# Reading a mixed surface: an antibody against a DUF3887 domain

Our target is a DUF3887 domain-containing protein from unclassified Prevotella, and the site poses a chemical puzzle. Greasy side chains, I54, Y55, I56, I60 and V63, lie among polar ones, T53, T57, S59 and Q62, with acids at D58 and E88 and a lysine at K121. A binder has to cover the grease without stranding the polar groups. How does it do both?

Target sequence: MKHSFVILMFLSAAIFTGCGQKHYAKQLISDFLDKNLNDPNIGSMSYGELDSTIYITDSIIQVMHQQADTMKAFRPKIQYNAKDKLAEKLLFMTVKFKQDNEKHTYTFYFDYGLQEILAFKRN

The binder is an antibody Fv, one heavy and one light variable domain, numbered sequentially along each chain.

Starting design: VH: EVQLVESGGGLVQPGGSLRLSCAASGFTLRRLNAHWVRQAPGKGLEWVAYILLHIDFEYYADSVKGRFTISADTSKNTAYLQMNSLRAEDTAVYYCARNLIRRRGKGSSGLIIDYWGQGTLVTVSS VL: DIQMTQSPSSLSASVGDRVTITCRASQSISSYLAWYQQKPGKAPKLLIYSASTLYSGVPSRFSGSRSGTDFTLTISSLQPEDFATYYCQQDKALPVTFGQGTKVEIK

In silico complex, binder last:
């Protein structure tokens, strides 16, 4: 039956896409922390869910960049892999880890295509 | 219909505290992005604070930083401005204001105000 | 902080006049500028955002334009209900800042 075949293919694609997005977001965060933490040796990490927002403006991103430059855990002149600002829906994910007996909780913001991290903030 | 109603203004001594409330109706504050803006008698508009609740983001004017705290309670559909260490120069009408919401779901809609409450007067005087 | 300088601080005009109000930013703000109208004893109302986009329900006699860091609000034919104070506002950077206001009065 053609309907059954089509239904099966759509369900498979939806399930894989959901798992794939979260995996890519975790990979982006992991690579970012490896480049930008002063001490990239951290324990196990706990990731939140991947969510979306339409409310982040360029001025908010600028504030996040300024605030991130003051965080002691990170190297000066934090390296973002961003090309251009995007005026679109963003994705975000929270990460938690411990380093030197301190709790670290950050929220990372991505372009909708999960190509790059645009900004992050401390929670 | 969209409404924003401020309350909690009044006369207070220098060094005192007040909490302003902004009750919203006709829309849900669940994804709240709201402003407080003030206007001293006979003066222009001065932006005070912004909140974007669902990402826990707040920002304050330098004139109030460390003294004022913006917050919201989605279960009451209400935003708040806690004002501490009040000074005579804080005397103003305080407006609660909603940030413009775009229908097509695009991000980066700007920090533009499309609805203002009626205002509540705060007078800081001995 | 980005400073917004409005001129003139006040003006007198008659019904039917073409009125222009200027707002200058202390640095580039691209098109991140809004115009508000405020009548005495009332809250402001949004007229224009993104420098030139007319807000829903605002009469077409209102228009906005940009030239570099200079922004202009134009009322093509002033009506009795247009006597008010007008403010510009930038949203390129936090903190959000307003111009000092321009009062439009009856001649």

No experiment stands behind what follows: the structures are models, and each change in binding is a structure prediction model's interface score for that mutant.

At the start, heavy CDR-H2 does much of the work, with I55 against the target's I56 and F57 against I60 and V63. Light Y32 hydrogen-bonds to D58, and light L94 covers S59 and V63.

## Around Y55, S59 and V63

Take a mutant with three mutations: heavy H54I in CDR-H2, heavy L111E in CDR-H3 and light L94F in CDR-L3. It is favored by the calculation and becomes the best design so far. Heavy H54 gives up a hydrogen bond to T53, and I54 now rests on Y55 alone. Heavy L111 only brushed T57 and S59, whereas E111 hydrogen-bonds to both. Light F94 still covers S59 and V63. The pose also shifts, so credit can't be divided, but a polar side chain plausibly suits T57 and S59 better than leucine.

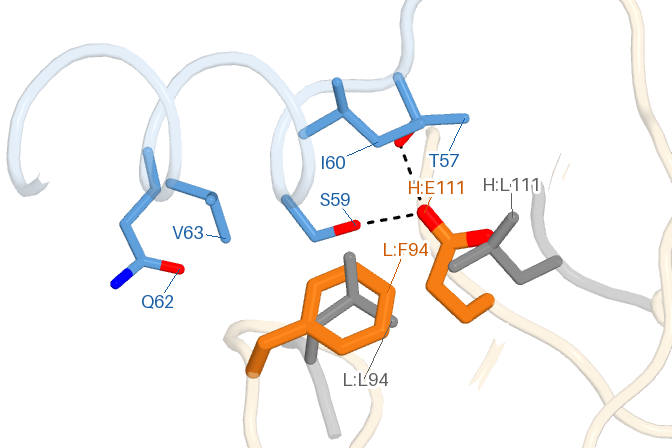
Light L94F and heavy L111E near target residues T57, S59, I60, Q62 and V63, with the old side chains gray, the new ones orange and the target's residues blue. The close-ups each come from a single predicted structure, whose polar contacts are dashed; a bond that most other predictions lack is treated as absent in the text.

Next, heavy R31Y in CDR-H1 + light F94H. This mutant is strongly disfavored by the calculation, and the best design so far stands. There, heavy R31 hydrogen-bonds to Y55 and lies against it, while light F94 covers S59 and V63. The model can't place the mutant reliably, so its contacts tell us nothing. One possible reason is that histidine, more polar than phenylalanine, suits V63 less well.

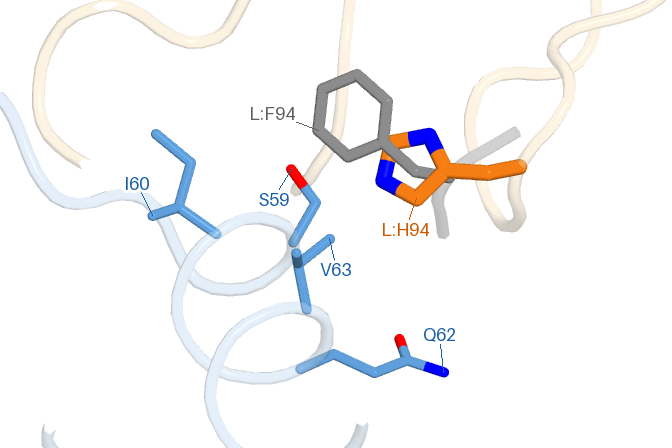
Light F94H near target residues S59, I60, Q62 and V63.

Now heavy I54H + heavy G110K + light F94L. Two of these restore starting residues; the third puts lysine in CDR-H3, where glycine lightly meets T57 and S59. The calculation strongly disfavors the mutant, which is not carried forward. Again the predicted pose is too uncertain to read. Perhaps a long, charged side chain is hard to fit where glycine had none, though the three mutations can't be separated.

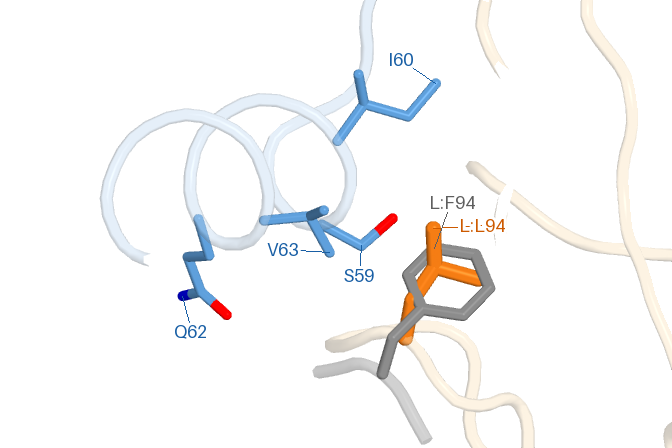
Light F94L near target residues S59, I60, Q62 and V63.

What about two mutations facing the same tyrosine, heavy R31F + heavy I54M? The pair is disfavored by the calculation, and the best design so far is unchanged. R31 loses its hydrogen bond to Y55, and both new side chains merely graze that residue. Heavy R104 gains a hydrogen bond to the backbone of A87, without rescuing the score. The weaker hold on Y55 is the likely reason.

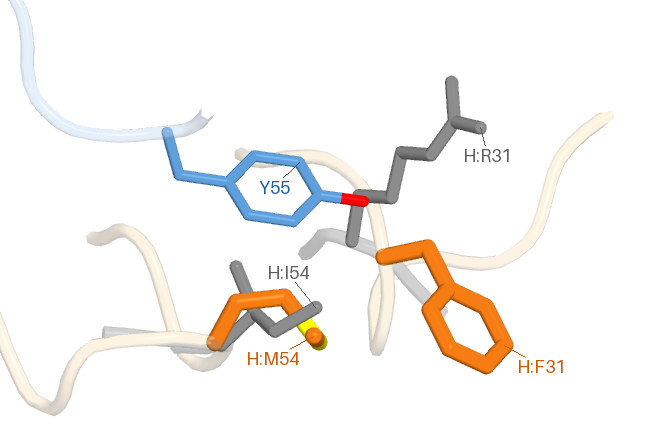
Heavy R31F and heavy I54M near target residue Y55.

## CDR-H2 and the D58 corner

Here is a mutant spanning two loops: heavy I55G in CDR-H2, with heavy R104K + heavy E111H in CDR-H3. It is strongly disfavored by the calculation and is dropped. In the best design so far, I55 covers I56 and I60 while its backbone hydrogen-bonds to K121. R104 forms a salt bridge with D58 and reaches the backbone of I56, and E111 holds T57 and S59. The mutant's pose is unreliable, so those losses can't be traced. Still, glycine has no side chain to cover the isoleucines, which may be part of the cost.

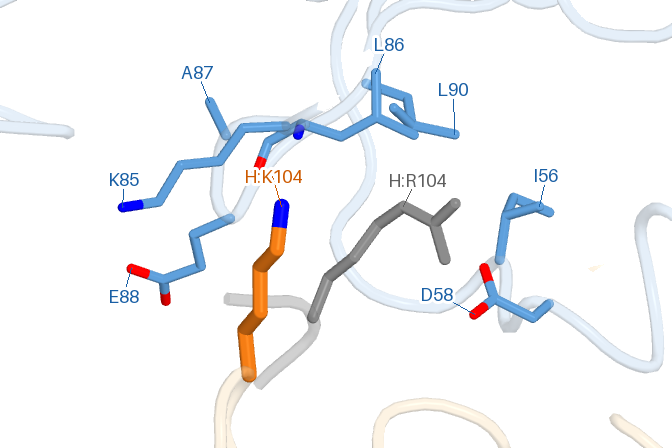
Heavy R104K, laid onto the earlier design's pose, near target residues I56, D58, K85, L86, A87, E88 and L90.

Consider three trimmed side chains: heavy R31A + heavy I54G + heavy Y59L. This mutant is disfavored by the calculation, so nothing is carried over. A31 still meets Y55, and L59 still meets V63, as Y59 did. G54 touches nothing steadily, and neighboring I55 lets go of I56 and I60, although heavy Y50 picks up I60. The shared effect probably reflects lost greasy surface around position 54.

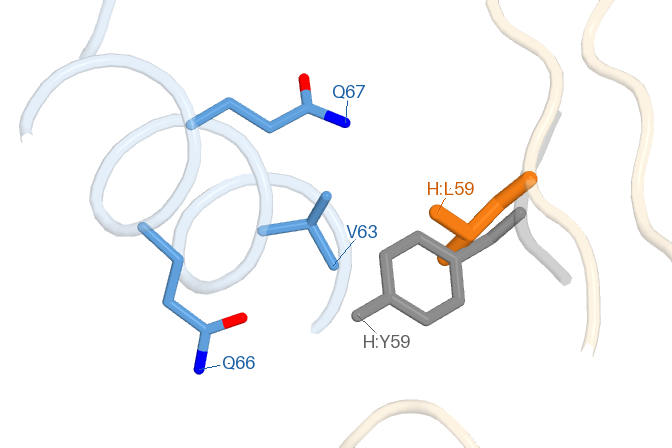
Heavy Y59L near target residues V63, Q66 and Q67.

Turn to D58, with heavy S109T in CDR-H3 + light Y32V in CDR-L1. The calculation disfavors this one too, and the best design so far remains. The backbone hydrogen bond between heavy 109 and D58 disappears, as does the one from light Y32. Light K92 offers D58 a salt bridge instead, but heavy E111 loses T57 and S59. Valine's side chain can't hydrogen-bond, which probably contributes.

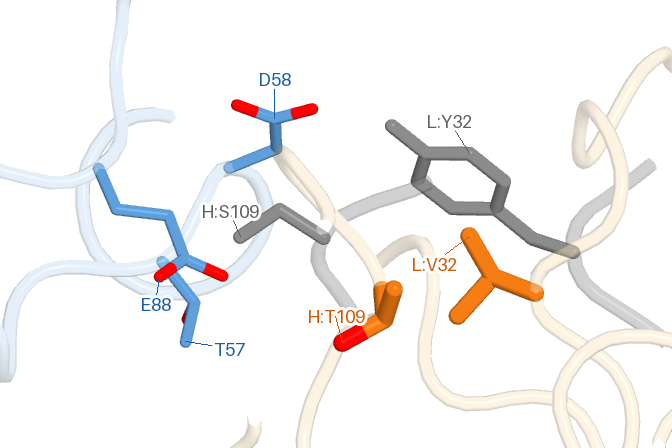
Heavy S109T and light Y32V near target residues T57, D58 and E88.

## CDR-H1 and its neighbors

Two mutations sit close together in CDR-H1: heavy R31K + heavy N33G. The mutant is favored by the calculation and becomes the best design so far. K31 keeps its place against Y55 but loses the hydrogen bond R31 made. Position 33 has no steady target contact before or after. Elsewhere, heavy I101 leaves Y55 and R104 leaves the backbone of I56. Contacts are lost, not gained, so they don't explain the improvement.

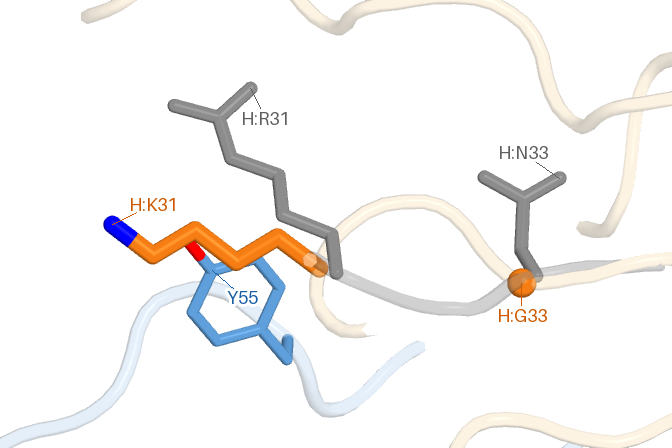
Heavy R31K and heavy N33G near target residue Y55.

Onto that design go heavy L32A in CDR-H1 + heavy I101V in CDR-H3. The calculation favors this mutant as well, and both mutations are kept. Neither position steadily touches the target, before or after. Smaller side chains may ease packing within the antibody, but the contacts can't confirm it.

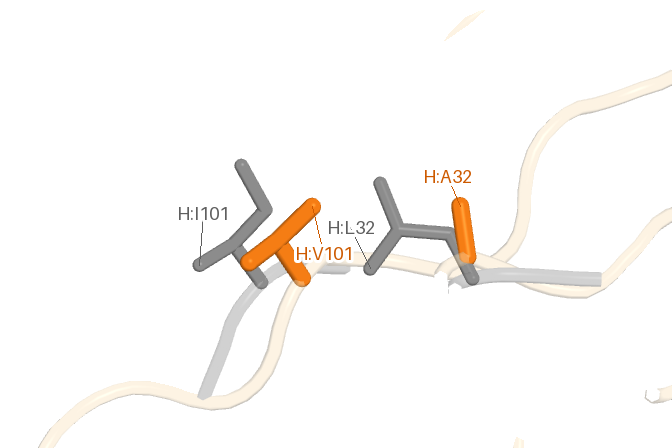
Heavy L32A and heavy I101V, with no target residue close enough to be drawn.

## CDR-H3 and CDR-L3

Try guessing this one: heavy L53V in CDR-H2 + light V96F in CDR-L3. The mutant is neither favored nor disfavored by the calculation, and the best design so far stays. Position 53 remains out of contact, while F96 newly meets S59. Heavy D56 gains a backbone hydrogen bond to K121, and R104 reaches E88. Why these additions bring no predicted benefit isn't clear from the contacts.

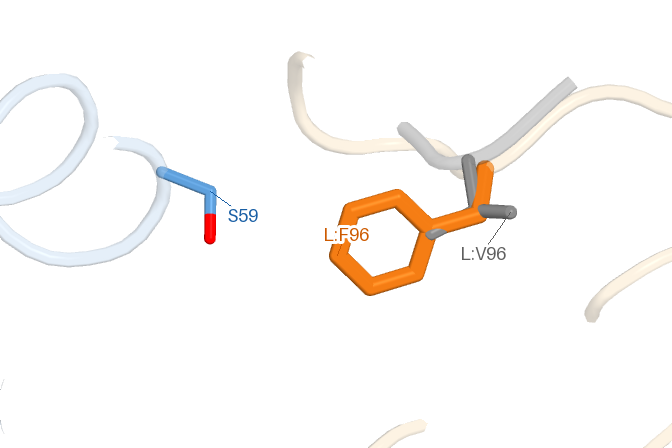
Light V96F near target residue S59.

Another trio follows: heavy R103K + heavy G105Y in CDR-H3, with light D91S in CDR-L3. To the calculation it is about even, and it is not adopted. K103 gains contact with I54, but the backbone hydrogen bond from position 105 to E88 gives way to a light touch. Light 91 brushes S59 either way. Gain and loss may simply offset.

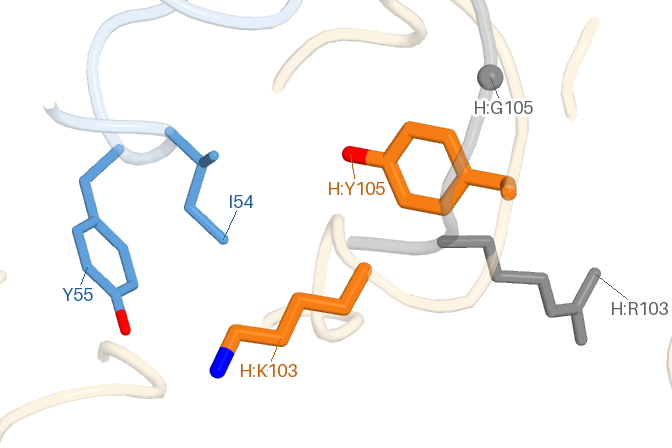
Heavy R103K and heavy G105Y, with the old binder laid onto the new pose, near target residues I54 and Y55.

Now two new acids, heavy S108D + light F94D. This mutant is strongly disfavored by the calculation and goes no further. S108 hydrogen-bonds to D58 and F94 covers S59 and V63; neither aspartate keeps a steady contact. The pose shifts, and heavy I55 loses both I56 and its backbone hydrogen bond to K121. A likely factor is repulsion between a new negative charge and D58.

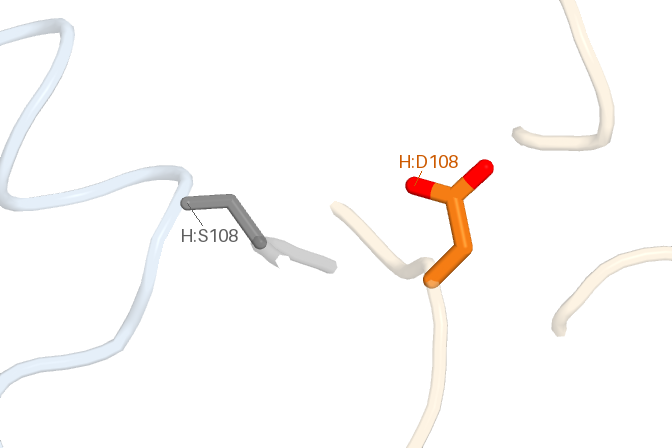
Heavy S108D, with the old binder laid onto the new pose and no target residue close enough to be drawn.

## Positions 52, 108 and 110, with the light chain

The next mutant joins heavy L52N + heavy S108L + light Y32R. It is disfavored by the calculation, leaving the best design so far in place. L108 spreads over T57, D58, L86 and E88, and R32 forms a salt bridge with D58. Yet N52 no longer reaches I60, and heavy K31 drops Y55. Asparagine is a poorer match than leucine for greasy I60, which may explain part of the result.

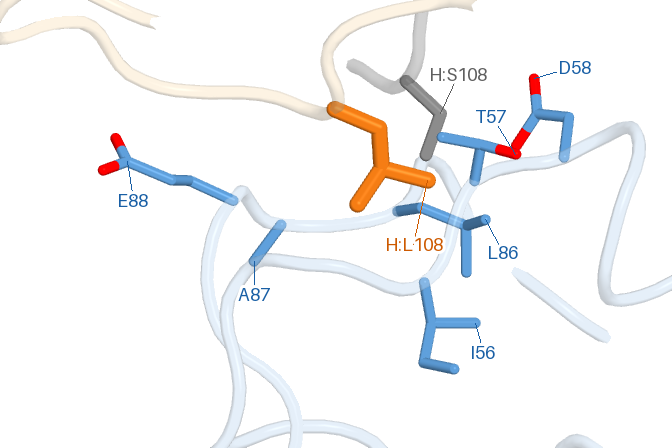
Heavy S108L near target residues I56, T57, D58, L86, A87 and E88.

Position 52 returns in heavy K31R + heavy L52N + light D91G. The calculation strongly disfavors this combination, and it is set aside. R31 only skims Y55, where K31 sat firmly, and N52 again loses I60. Light 91 still brushes S59. These small changes don't account for so large a predicted drop.

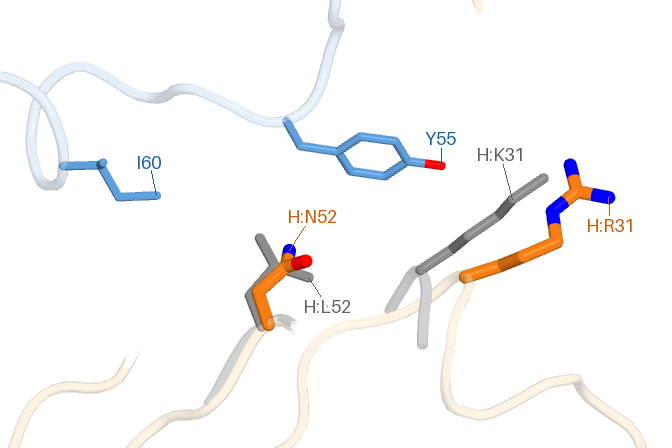
Heavy K31R and heavy L52N near target residues Y55 and I60.

Finally, heavy G110Y + light F94L. The pair is disfavored by the calculation and isn't kept. Y110 skims T57 but no longer S59, and L94 holds V63 but releases S59. Heavy R103 gains a salt bridge with E88, evidently not enough to compensate. Leucine is smaller than phenylalanine, so it may simply cover less.

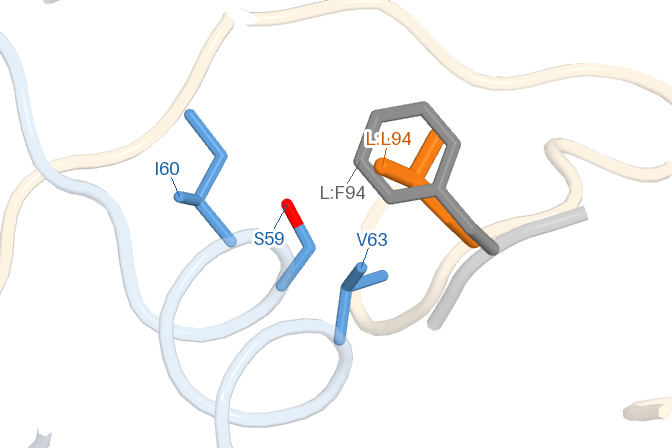
Light F94L near target residues S59, I60 and V63.

The overall best is therefore the mutant that added heavy L32A + heavy I101V. It also carries heavy R31K, N33G, H54I and L111E, and light L94F. The calculation strongly favors it over the starting design, with moderate confidence in its predicted interface.

Final design: VH: EVQLVESGGGLVQPGGSLRLSCAASGFTLRKAGAHWVRQAPGKGLEWVAYILLIIDFEYYADSVKGRFTISADTSKNTAYLQMNSLRAEDTAVYYCARNLVRRRGKGSSGEIIDYWGQGTLVTVSS VL: DIQMTQSPSSLSASVGDRVTITCRASQSISSYLAWYQQKPGKAPKLLIYSASTLYSGVPSRFSGSRSGTDFTLTISSLQPEDFATYYCQQDKAFPVTFGQGTKVEIK

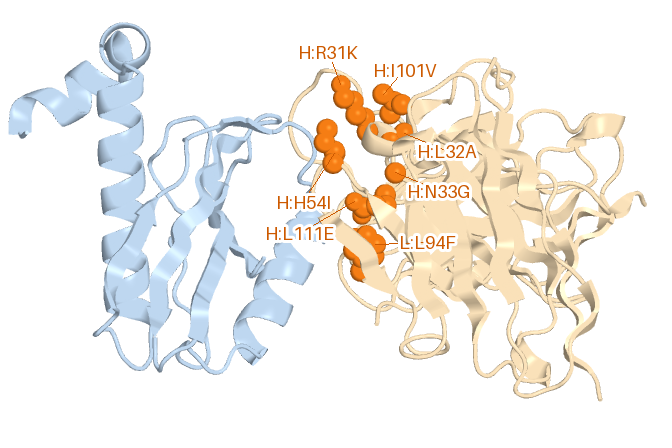
The whole final complex, with the target pale blue, the binder pale orange and the side chains that differ from the start shown as orange spheres.

## What this target wants from a binder

The predictions favor a greasy core in heavy CDR-H2. I54 meets Y55, I55 covers I56 and I60, and F57, never mutated here, spans I60 and V63. At position 54, histidine, methionine and glycine all appear in disfavored mutants. Leucine at 52 also looks worth keeping, since both mutants with asparagine there fare worse. On the light chain, phenylalanine at 94 suits S59 and V63; histidine, leucine and aspartate there all come with losses.

Around that core, the predictions favor polar partners: heavy E111 for T57 and S59, and heavy S108 and light Y32 for D58. Beside Y55, lysine at heavy 31 is the residue in the best design, though its advantage is never isolated.

What to avoid? An added acid near D58, polar replacements in the greasy core, and bulk at heavy G110 all look risky. Most of these mutations were modelled in combination, so each lesson is a lean, not a proof. And the gains at heavy 32, 33 and 101 are a reminder that a predicted improvement can come from positions with no steady contact with the target at all.